# A nanobody meets the strand and helix of a HicB-like antitoxin

A phenylalanine on a beta strand marks the site explored here, with a helix and several loops nearby. It belongs to the target, a bacterial protein containing a HicB-like antitoxin domain, and the binder is a nanobody. All structures and outcomes below come from computing and scoring the interface, with nothing measured at the bench.

Target sequence: MRYPIAIEPGDATHAFGVVIPDLPGCFSAGDTLDEAIDNAREAAELWLATVIEDGGSAPPARSFAEHHVNPEFFGWIWAVISIDPATLTTKNVNQCARFLGTS

Starting nanobody: QLQLVESGGGLVQAGGSLRLSCTASGRTYFMGWFRQGPGKEREFVASILGSGGRTYYADSVKGRFTISRDNAKNTLYLQMNSLKSEDTAVYYCAKANRMIILPGGKYYFYPDVWGKGTRVTVSS

Predicted structure:
């Protein structure tokens, strides 16, 4: 599975931030671009594993043209991550989840 | 080695207010406040995301607590108003590189660094 990611460039006080537009609520960050991309793949795996365990399915990736027009991402770096479906069946969501905010 | 240092805790009467601060020694993106009351597990209070400034709150504190950040000072804040005895806890600042927010108010915050905490006691 492949998803486009939008990367906010870092600076002296901000890390690189990553949004995965087709995975709503899936966020990651890193001190370097390479770390941000690696953390995005892991966040996507956790997001997908959690949704599938809850009875959902992986959303389809929308086209880059649909995402590129969003002004929120102006000046951001675009990349693509690949998710191996086999990792989703071995991911333990409880090992990765630290805190659950709910009512 | 990123370090988080909380301050601003203390003793306050019910209905009162406190402002907690957390200063970071390095780059941050996702920040949050957690608390651990007597005999309870650590629970989510509030979080703030990167440059968008989006905020998320536990239902128990919505409308009373406000999370904010000052990026120039690399400092996270929690303004706590209308305090209740059940707000008595050690409050922890946390930084994360991954955060997942799902429908139904589910928040998965994956802290990389914790502060040492600041104690808040709300007297009746």
């Amino acid at each position: 599975m492949r998803y486009p990611i939008a990367i906010e460039p870092g600076d002296a006080t901000h890390a690189f931030g990553v949004v995965i537009p087709d995975l709503p609520g899936c966020f990651s960050a890193g001190d370097t671009l390479d770390e941000a991309i690696d953390n995005a793949r892991e966040a996507a795996e956790l997001w997908l594993a959690t949704v599938i365990e809850d009875g959902g399915s992986a959303p389809p990736a929308r086209s880059f043209a649909e995402h590129h027009v969003n002004p929120e991402f102006f000046g951001w770096i675009w990349a693509v991550i690949s998710i191996d479906p086999a990792t989703l069946t071995t991911k333990n969501v409880n090992q990765c989840a630290r805190f659950l905010g709910t009512s | 080695q990123l370090q988080l240092v909380e301050s601003g805790g203390g003793l306050v009467q019910a209905g009162g207010s406190l402002r907690l601060s957390c200063t970071a020694s390095g780059r941050t993106y996702f920040m949050g406040w957690f608390r651990q009351g007597p005999g309870k597990e650590r629970e989510f209070v509030a979080s703030i995301l990167g440059s968008g400034g989006r905020t998320y709150y536990a239902d128990s504190v919505k409308g009373r607590f406000t999370i904010s950040r000052d990026n120039a000072k690399n400092t996270l804040y929690l303004q706590m108003n209308s305090l209740k005895s059940e707000d008595t806890a050690v409050y922890y600042c946390a930084k994360a590189n991954r955060m997942i927010i799902l429908p139904g108010g589910k928040y998965y915050f994956y802290p990389d660094v914790w502060g040492k905490g600041t104690r808040v006691t709300v007297s009746s």

Numbering runs sequentially along each chain and follows no antibody scheme. The phenylalanine is target Phe27. At the start, nanobody residues 97, 99 and 101, in the long third binding loop, pair backbone to backbone with target Ala29, Phe27 and Gly25, while residues 98 and 100 face the helix. Each trial modifies the working design, meaning the best so far, and is compared with it.

## Where strand meets helix

What does R98I do in the nanobody's long loop? Predicted binding is improved. Arginine forms a salt bridge with target Glu42, whereas isoleucine lies against Glu42, Ala43 and Leu46 on the helix. Covering this partly nonpolar surface seems to be worth more than pairing charges. R98I enters the working design.

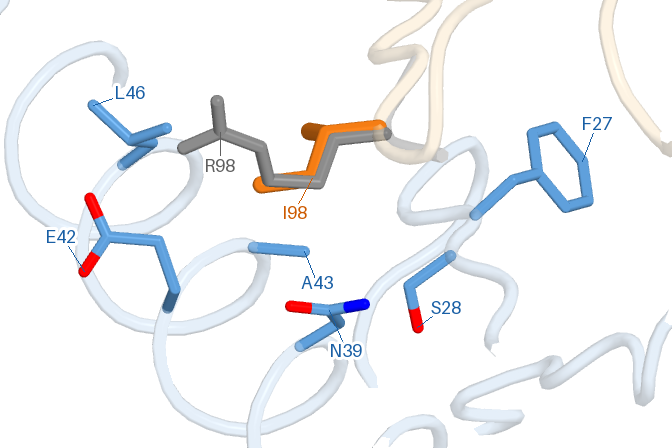
R98I, with the old side chain gray, the new one orange, and target residues including Glu42, Ala43 and Leu46 blue. Dashes in these pictures mark polar contacts in a single prediction; only those that persist from model to model count as bonds in the text.

How does N97Y fare next door? Predicted binding is essentially unchanged, so Asn97 stays. Tyrosine keeps the backbone hydrogen bond to target Ala29, shifts its packing from Ala29 to Asn39 and Glu42, and hydrogen bonds to Glu42. Nanobody Ile98 loses touch with target Leu46, which may offset the gains.

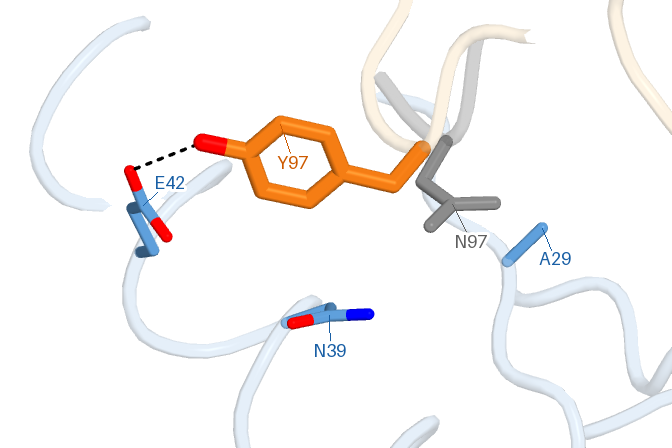
N97Y beside target Ala29, Asn39 and Glu42.

And a smaller ring, with N97H? This too is about level by the score and is set aside. Histidine rests on target Asn39 and preserves the bond to Ala29. All three residues tried here share that backbone bond, suggesting that it matters more than the side chain.

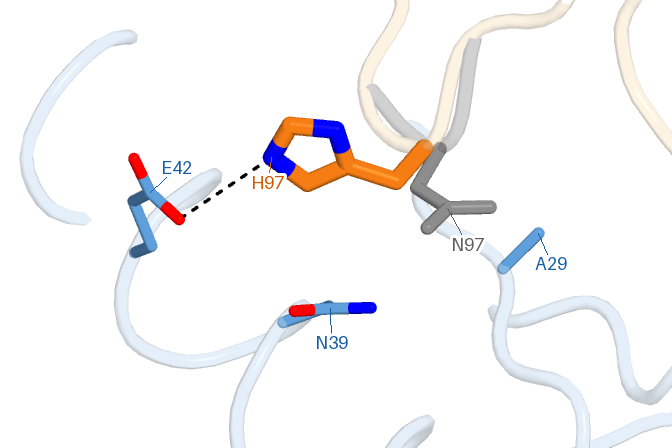
N97H with target Ala29, Asn39 and Glu42.

## The helix and the target's tail

What happens when F30R, I100V and F109K arrive together? The design is far less likely to bind, by the model, and none is kept. The nanobody shifts on the target. Its Arg30 retains phenylalanine's strand partners, but Val100 touches target Ala43 and Trp47 where isoleucine touches Leu46 and Trp47. Lys109 loses a backbone bond to Phe99 in the target's C-terminal tail and only grazes that area. Poorer helix coverage and new charges near nonpolar surfaces could both contribute.

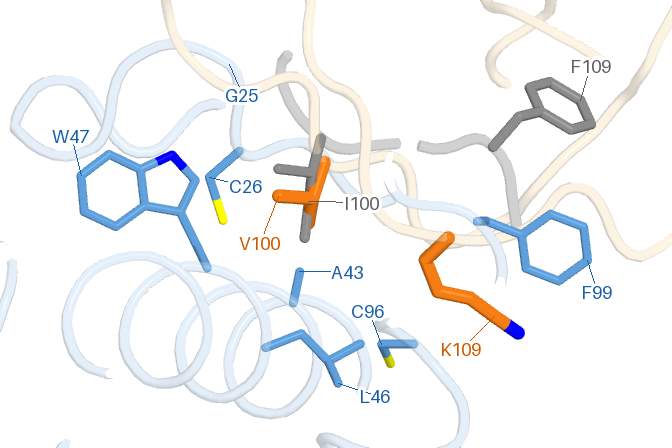
I100V and F109K among target Ala43, Leu46, Trp47 and Phe99.

What about I98K, M99A and Y110R? The set is computed to be unfavorable and is dropped. Lys98 restores the salt bridge with target Glu42 but gives up Leu46, while Ala99 keeps the backbone bond to target Phe27. Arg110 meets target Phe99 in place of tyrosine's partners, Leu46, Cys96 and Arg98. Lost nonpolar packing is a plausible cause, though no single replacement can be blamed.

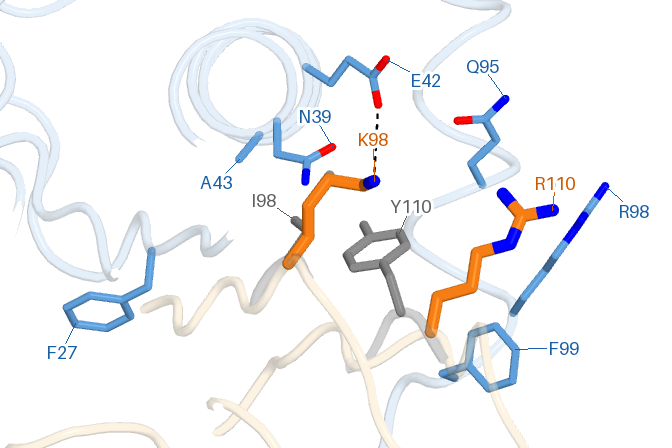
I98K and Y110R with target Glu42, Ala43, Arg98 and Phe99.

How do L102Y, Y107L and F109E work out? Predicted binding is reduced, so the working design stands. Tyr102 keeps leucine's contact with target Trp47, adds Thr50 and Val51, and hydrogen bonds to Thr50. However, nanobody positions 107 and 109 lose their backbone bonds to target Gly101 and Phe99, and nanobody Lys106 loses its salt bridge to target Asp54. Those losses may outweigh the broader helix contact.

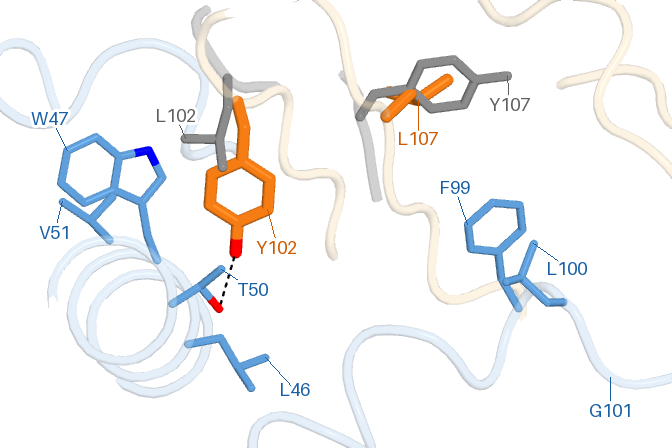
L102Y and Y107L near target Trp47, Thr50, Val51, Phe99 and Gly101.

## The loop around target His14

What follows from R27L, F30Q and Y110I? The result is about even by the score, and none is carried forward. Leu27 lies along target Ala12, Thr13 and His14 but cannot make arginine's hydrogen bond to the Asp11 backbone. Gln30 keeps the same strand partners, and Ile110 retains only target Cys96. A salt bridge appears between nanobody Arg54 and target Glu72, perhaps compensating.

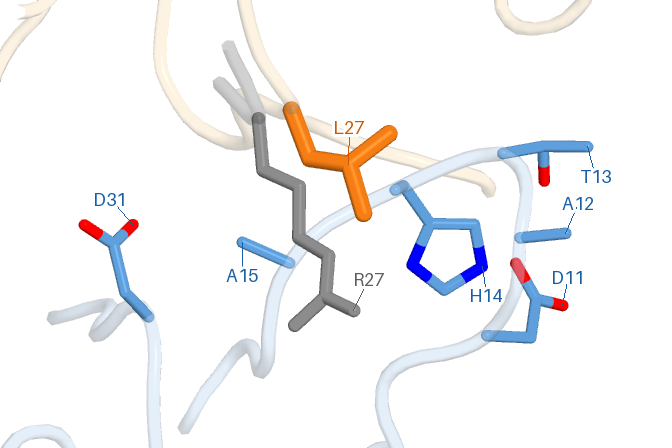
R27L against the target loop from Asp11 to Ala15.

What does R27Y do alone? It is inferior by the score, and the nanobody keeps Arg27. Tyrosine still touches target His14 and Ala15 but loses Thr13 and the bond to Asp11, and nanobody Asn71 parts from target His14. The leucine variant tolerates similar losses, albeit with other replacements present, so the missing Asp11 bond is at most a partial explanation.

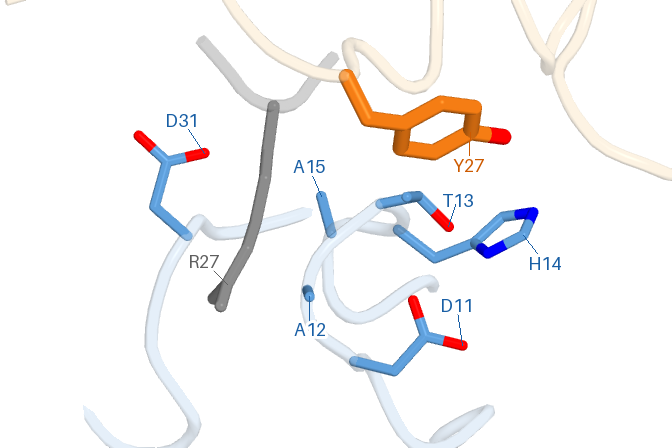
R27Y near target Asp11, Thr13, His14 and Ala15.

## Either side of the paired strand

Does the shape of the side chain matter in I98L? Predicted binding hardly moves, and Ile98 remains. Leucine keeps target Glu42 and Ala43 and exchanges Leu46 for Asn39. Reaching Leu46 from this position therefore appears optional for a nonpolar residue of this size.

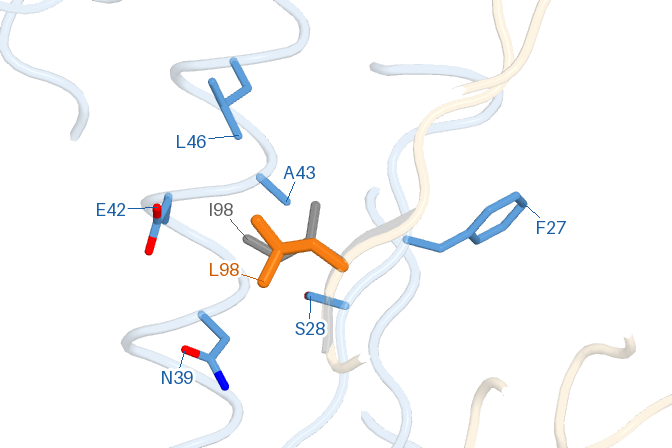
I98L facing target Asn39, Glu42, Ala43 and Leu46.

What comes of F30H in the nanobody's first binding loop? It is computed to be roughly neutral and is not adopted. Phenylalanine spans target Phe27, Ser28 and Ala29, whereas histidine touches only Ser28 and hydrogen bonds to its backbone. That polar bond may make up for the narrower packing, although hydrogen bonds also change elsewhere.

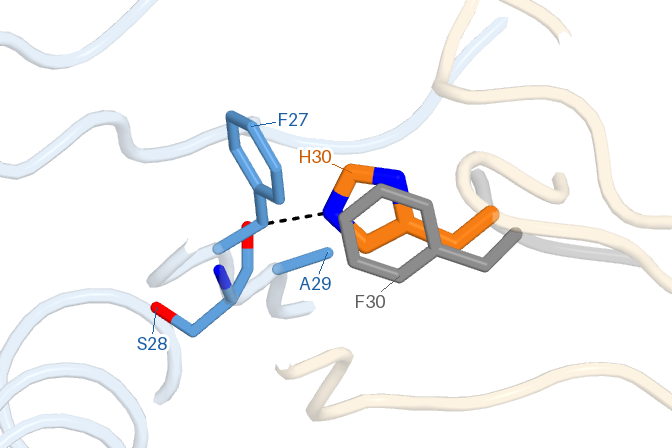
F30H beside target Phe27, Ser28 and Ala29.

How does the more flexible I98M compare? The design is about as likely to bind, by the model, so isoleucine stays. Methionine covers the same target residues, Glu42, Ala43 and Leu46. With isoleucine, leucine and methionine performing alike, this position seems to call for nonpolar bulk more than an exact shape.

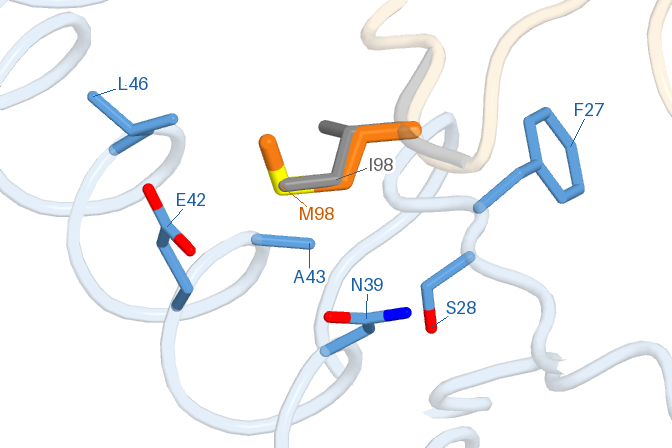
I98M facing target Glu42, Ala43 and Leu46.

And F30I? It is superior by the score and joins the working design. Isoleucine touches target Phe27, Ser28 and Ala29 just as phenylalanine does, so its partners alone do not explain the gain. A compact, branched side chain may let its neighbors settle differently: nanobody Tyr29 now leans on target Glu8, and nanobody Arg54 reaches target Phe27 and Glu72, although nanobody Ile101 leaves that phenylalanine.

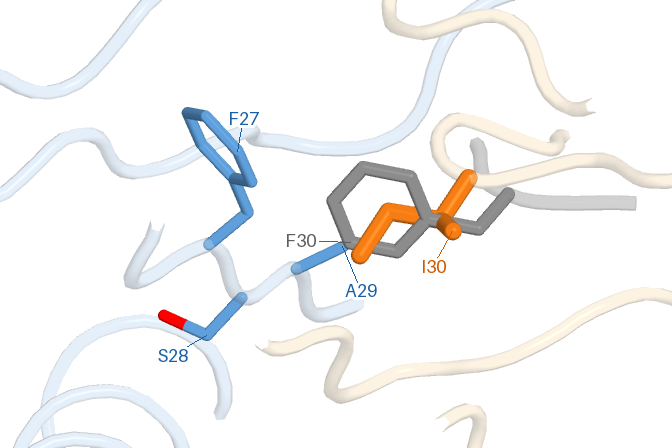
F30I beside target Phe27, Ser28 and Ala29.

## The nanobody's second binding loop

What does R54Y change? Predicted binding is about the same, and Arg54 is retained. Both side chains lie against target Phe27, and tyrosine substitutes a hydrogen bond and packing for the salt bridge with target Glu72. Either seems able to offer a carbon surface to the ring and a polar tip to the acid.

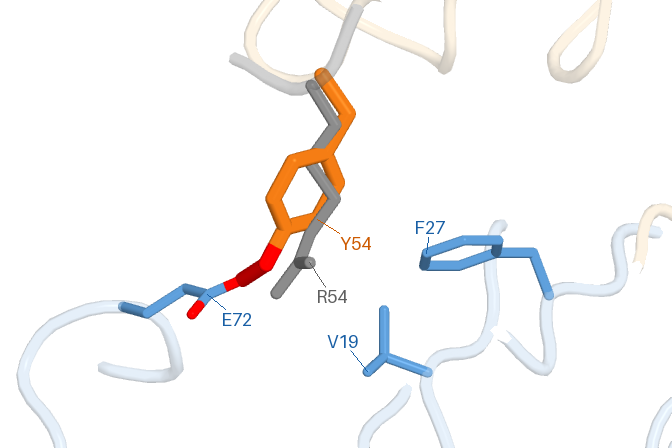
R54Y with target Val19, Phe27 and Glu72.

How do G50N, Y56L and G105N fare together? They are computed to make little difference and are left behind. Asn50 hydrogen bonds to target His14, which glycine only brushes, and Asn105 adds packing to an existing backbone bond with target Ser103. Leu56, however, gives up tyrosine's contact with target Phe27. The gains and losses may cancel.

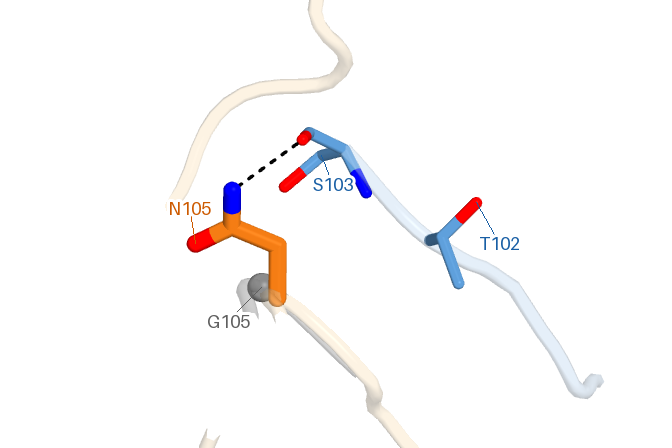
G105N next to target Thr102 and Ser103.

What about the added bulk of S51Y? By the score it is roughly a tie, so Ser51 stays. Serine scarcely reaches target Glu8 and His14 in the working design, while tyrosine settles against His14. Nanobody Met99 meanwhile loses its packing with target Phe27, possibly erasing any benefit.

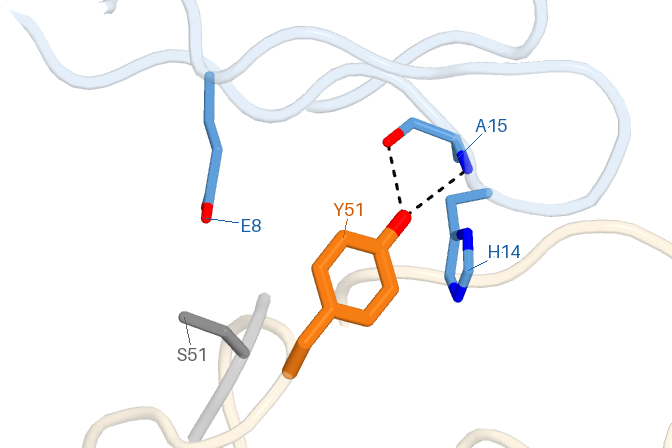
S51Y near target Glu8, His14 and Ala15.

## The long loop along the helix

What do M99F, Y108K and Y110L do as a set? The design is more likely to bind, by the model, and all three are kept. Nanobody Phe99 preserves methionine's backbone bond and packing with target Phe27, now with an aromatic ring. Lys108 trades target Leu100 for Leu46 and adds a hydrogen bond to its existing partner Thr50, which suits a long carbon chain with a polar end. Leu110 keeps target Leu46 but releases Cys96 and Ala97. A closer fit on the strand or helix may be responsible, but the trial cannot apportion credit.

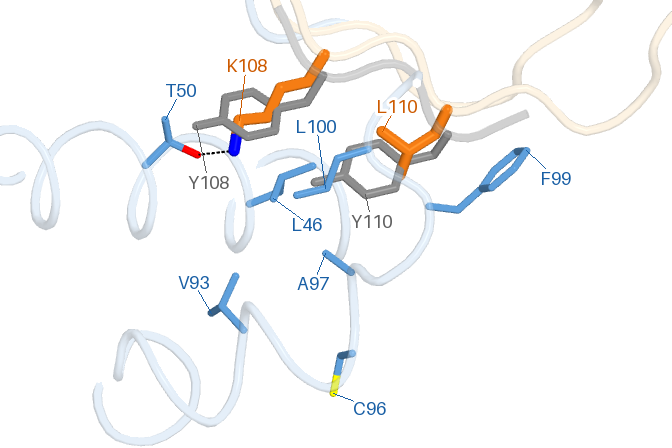
Y108K and Y110L with target Leu46, Thr50, Cys96 and Leu100.

## What this target wants

The best design overall carries F30I, R98I, M99F, Y108K and Y110L. It is far superior to the start by the score, and its interface is predicted with confidence.

Final nanobody: QLQLVESGGGLVQAGGSLRLSCTASGRTYIMGWFRQGPGKEREFVASILGSGGRTYYADSVKGRFTISRDNAKNTLYLQMNSLKSEDTAVYYCAKANIFIILPGGKYKFLPDVWGKGTRVTVSS

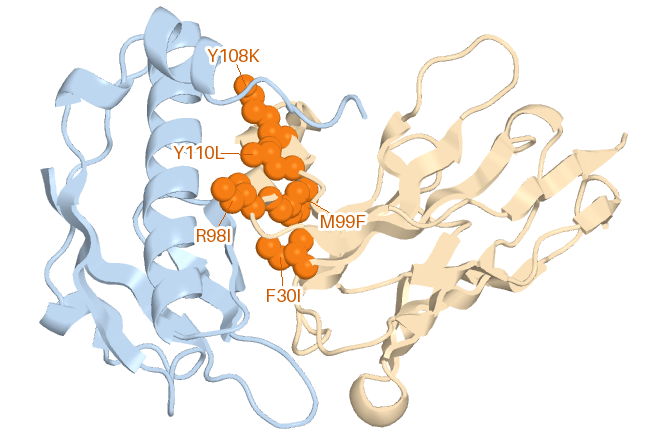
The whole final complex, with the target pale blue, the nanobody pale orange and side chains that differ from the start as orange spheres.

The predictions favor a binder whose backbone at 97, 99 and 101 pairs with target Ala29, Phe27 and Gly25, with some freedom of side chain at 97. Around target Phe27, they favor isoleucine at binder position 30, accommodate methionine or phenylalanine at 99, and accept arginine or tyrosine at 54, where a polar tip reaches target Glu72.

Against the helix, the clearest preference is for a medium-sized nonpolar residue at binder position 98. In the best design, nanobody Ile100, Leu102 and Leu110 cover the patch around target Leu46 and Trp47, while Lys106 and Lys108 find polar partners in target Asp54 and Thr50, though none of these is tested alone.

The predictions argue against tyrosine in place of nanobody Arg27. They also disfavor the combinations that put charges at binder position 109, or at 98 and 110, although other replacements share in those outcomes. Larger rings at 51 and 97 make new contacts without improving predicted binding, so each added contact needs weighing against what is lost around it.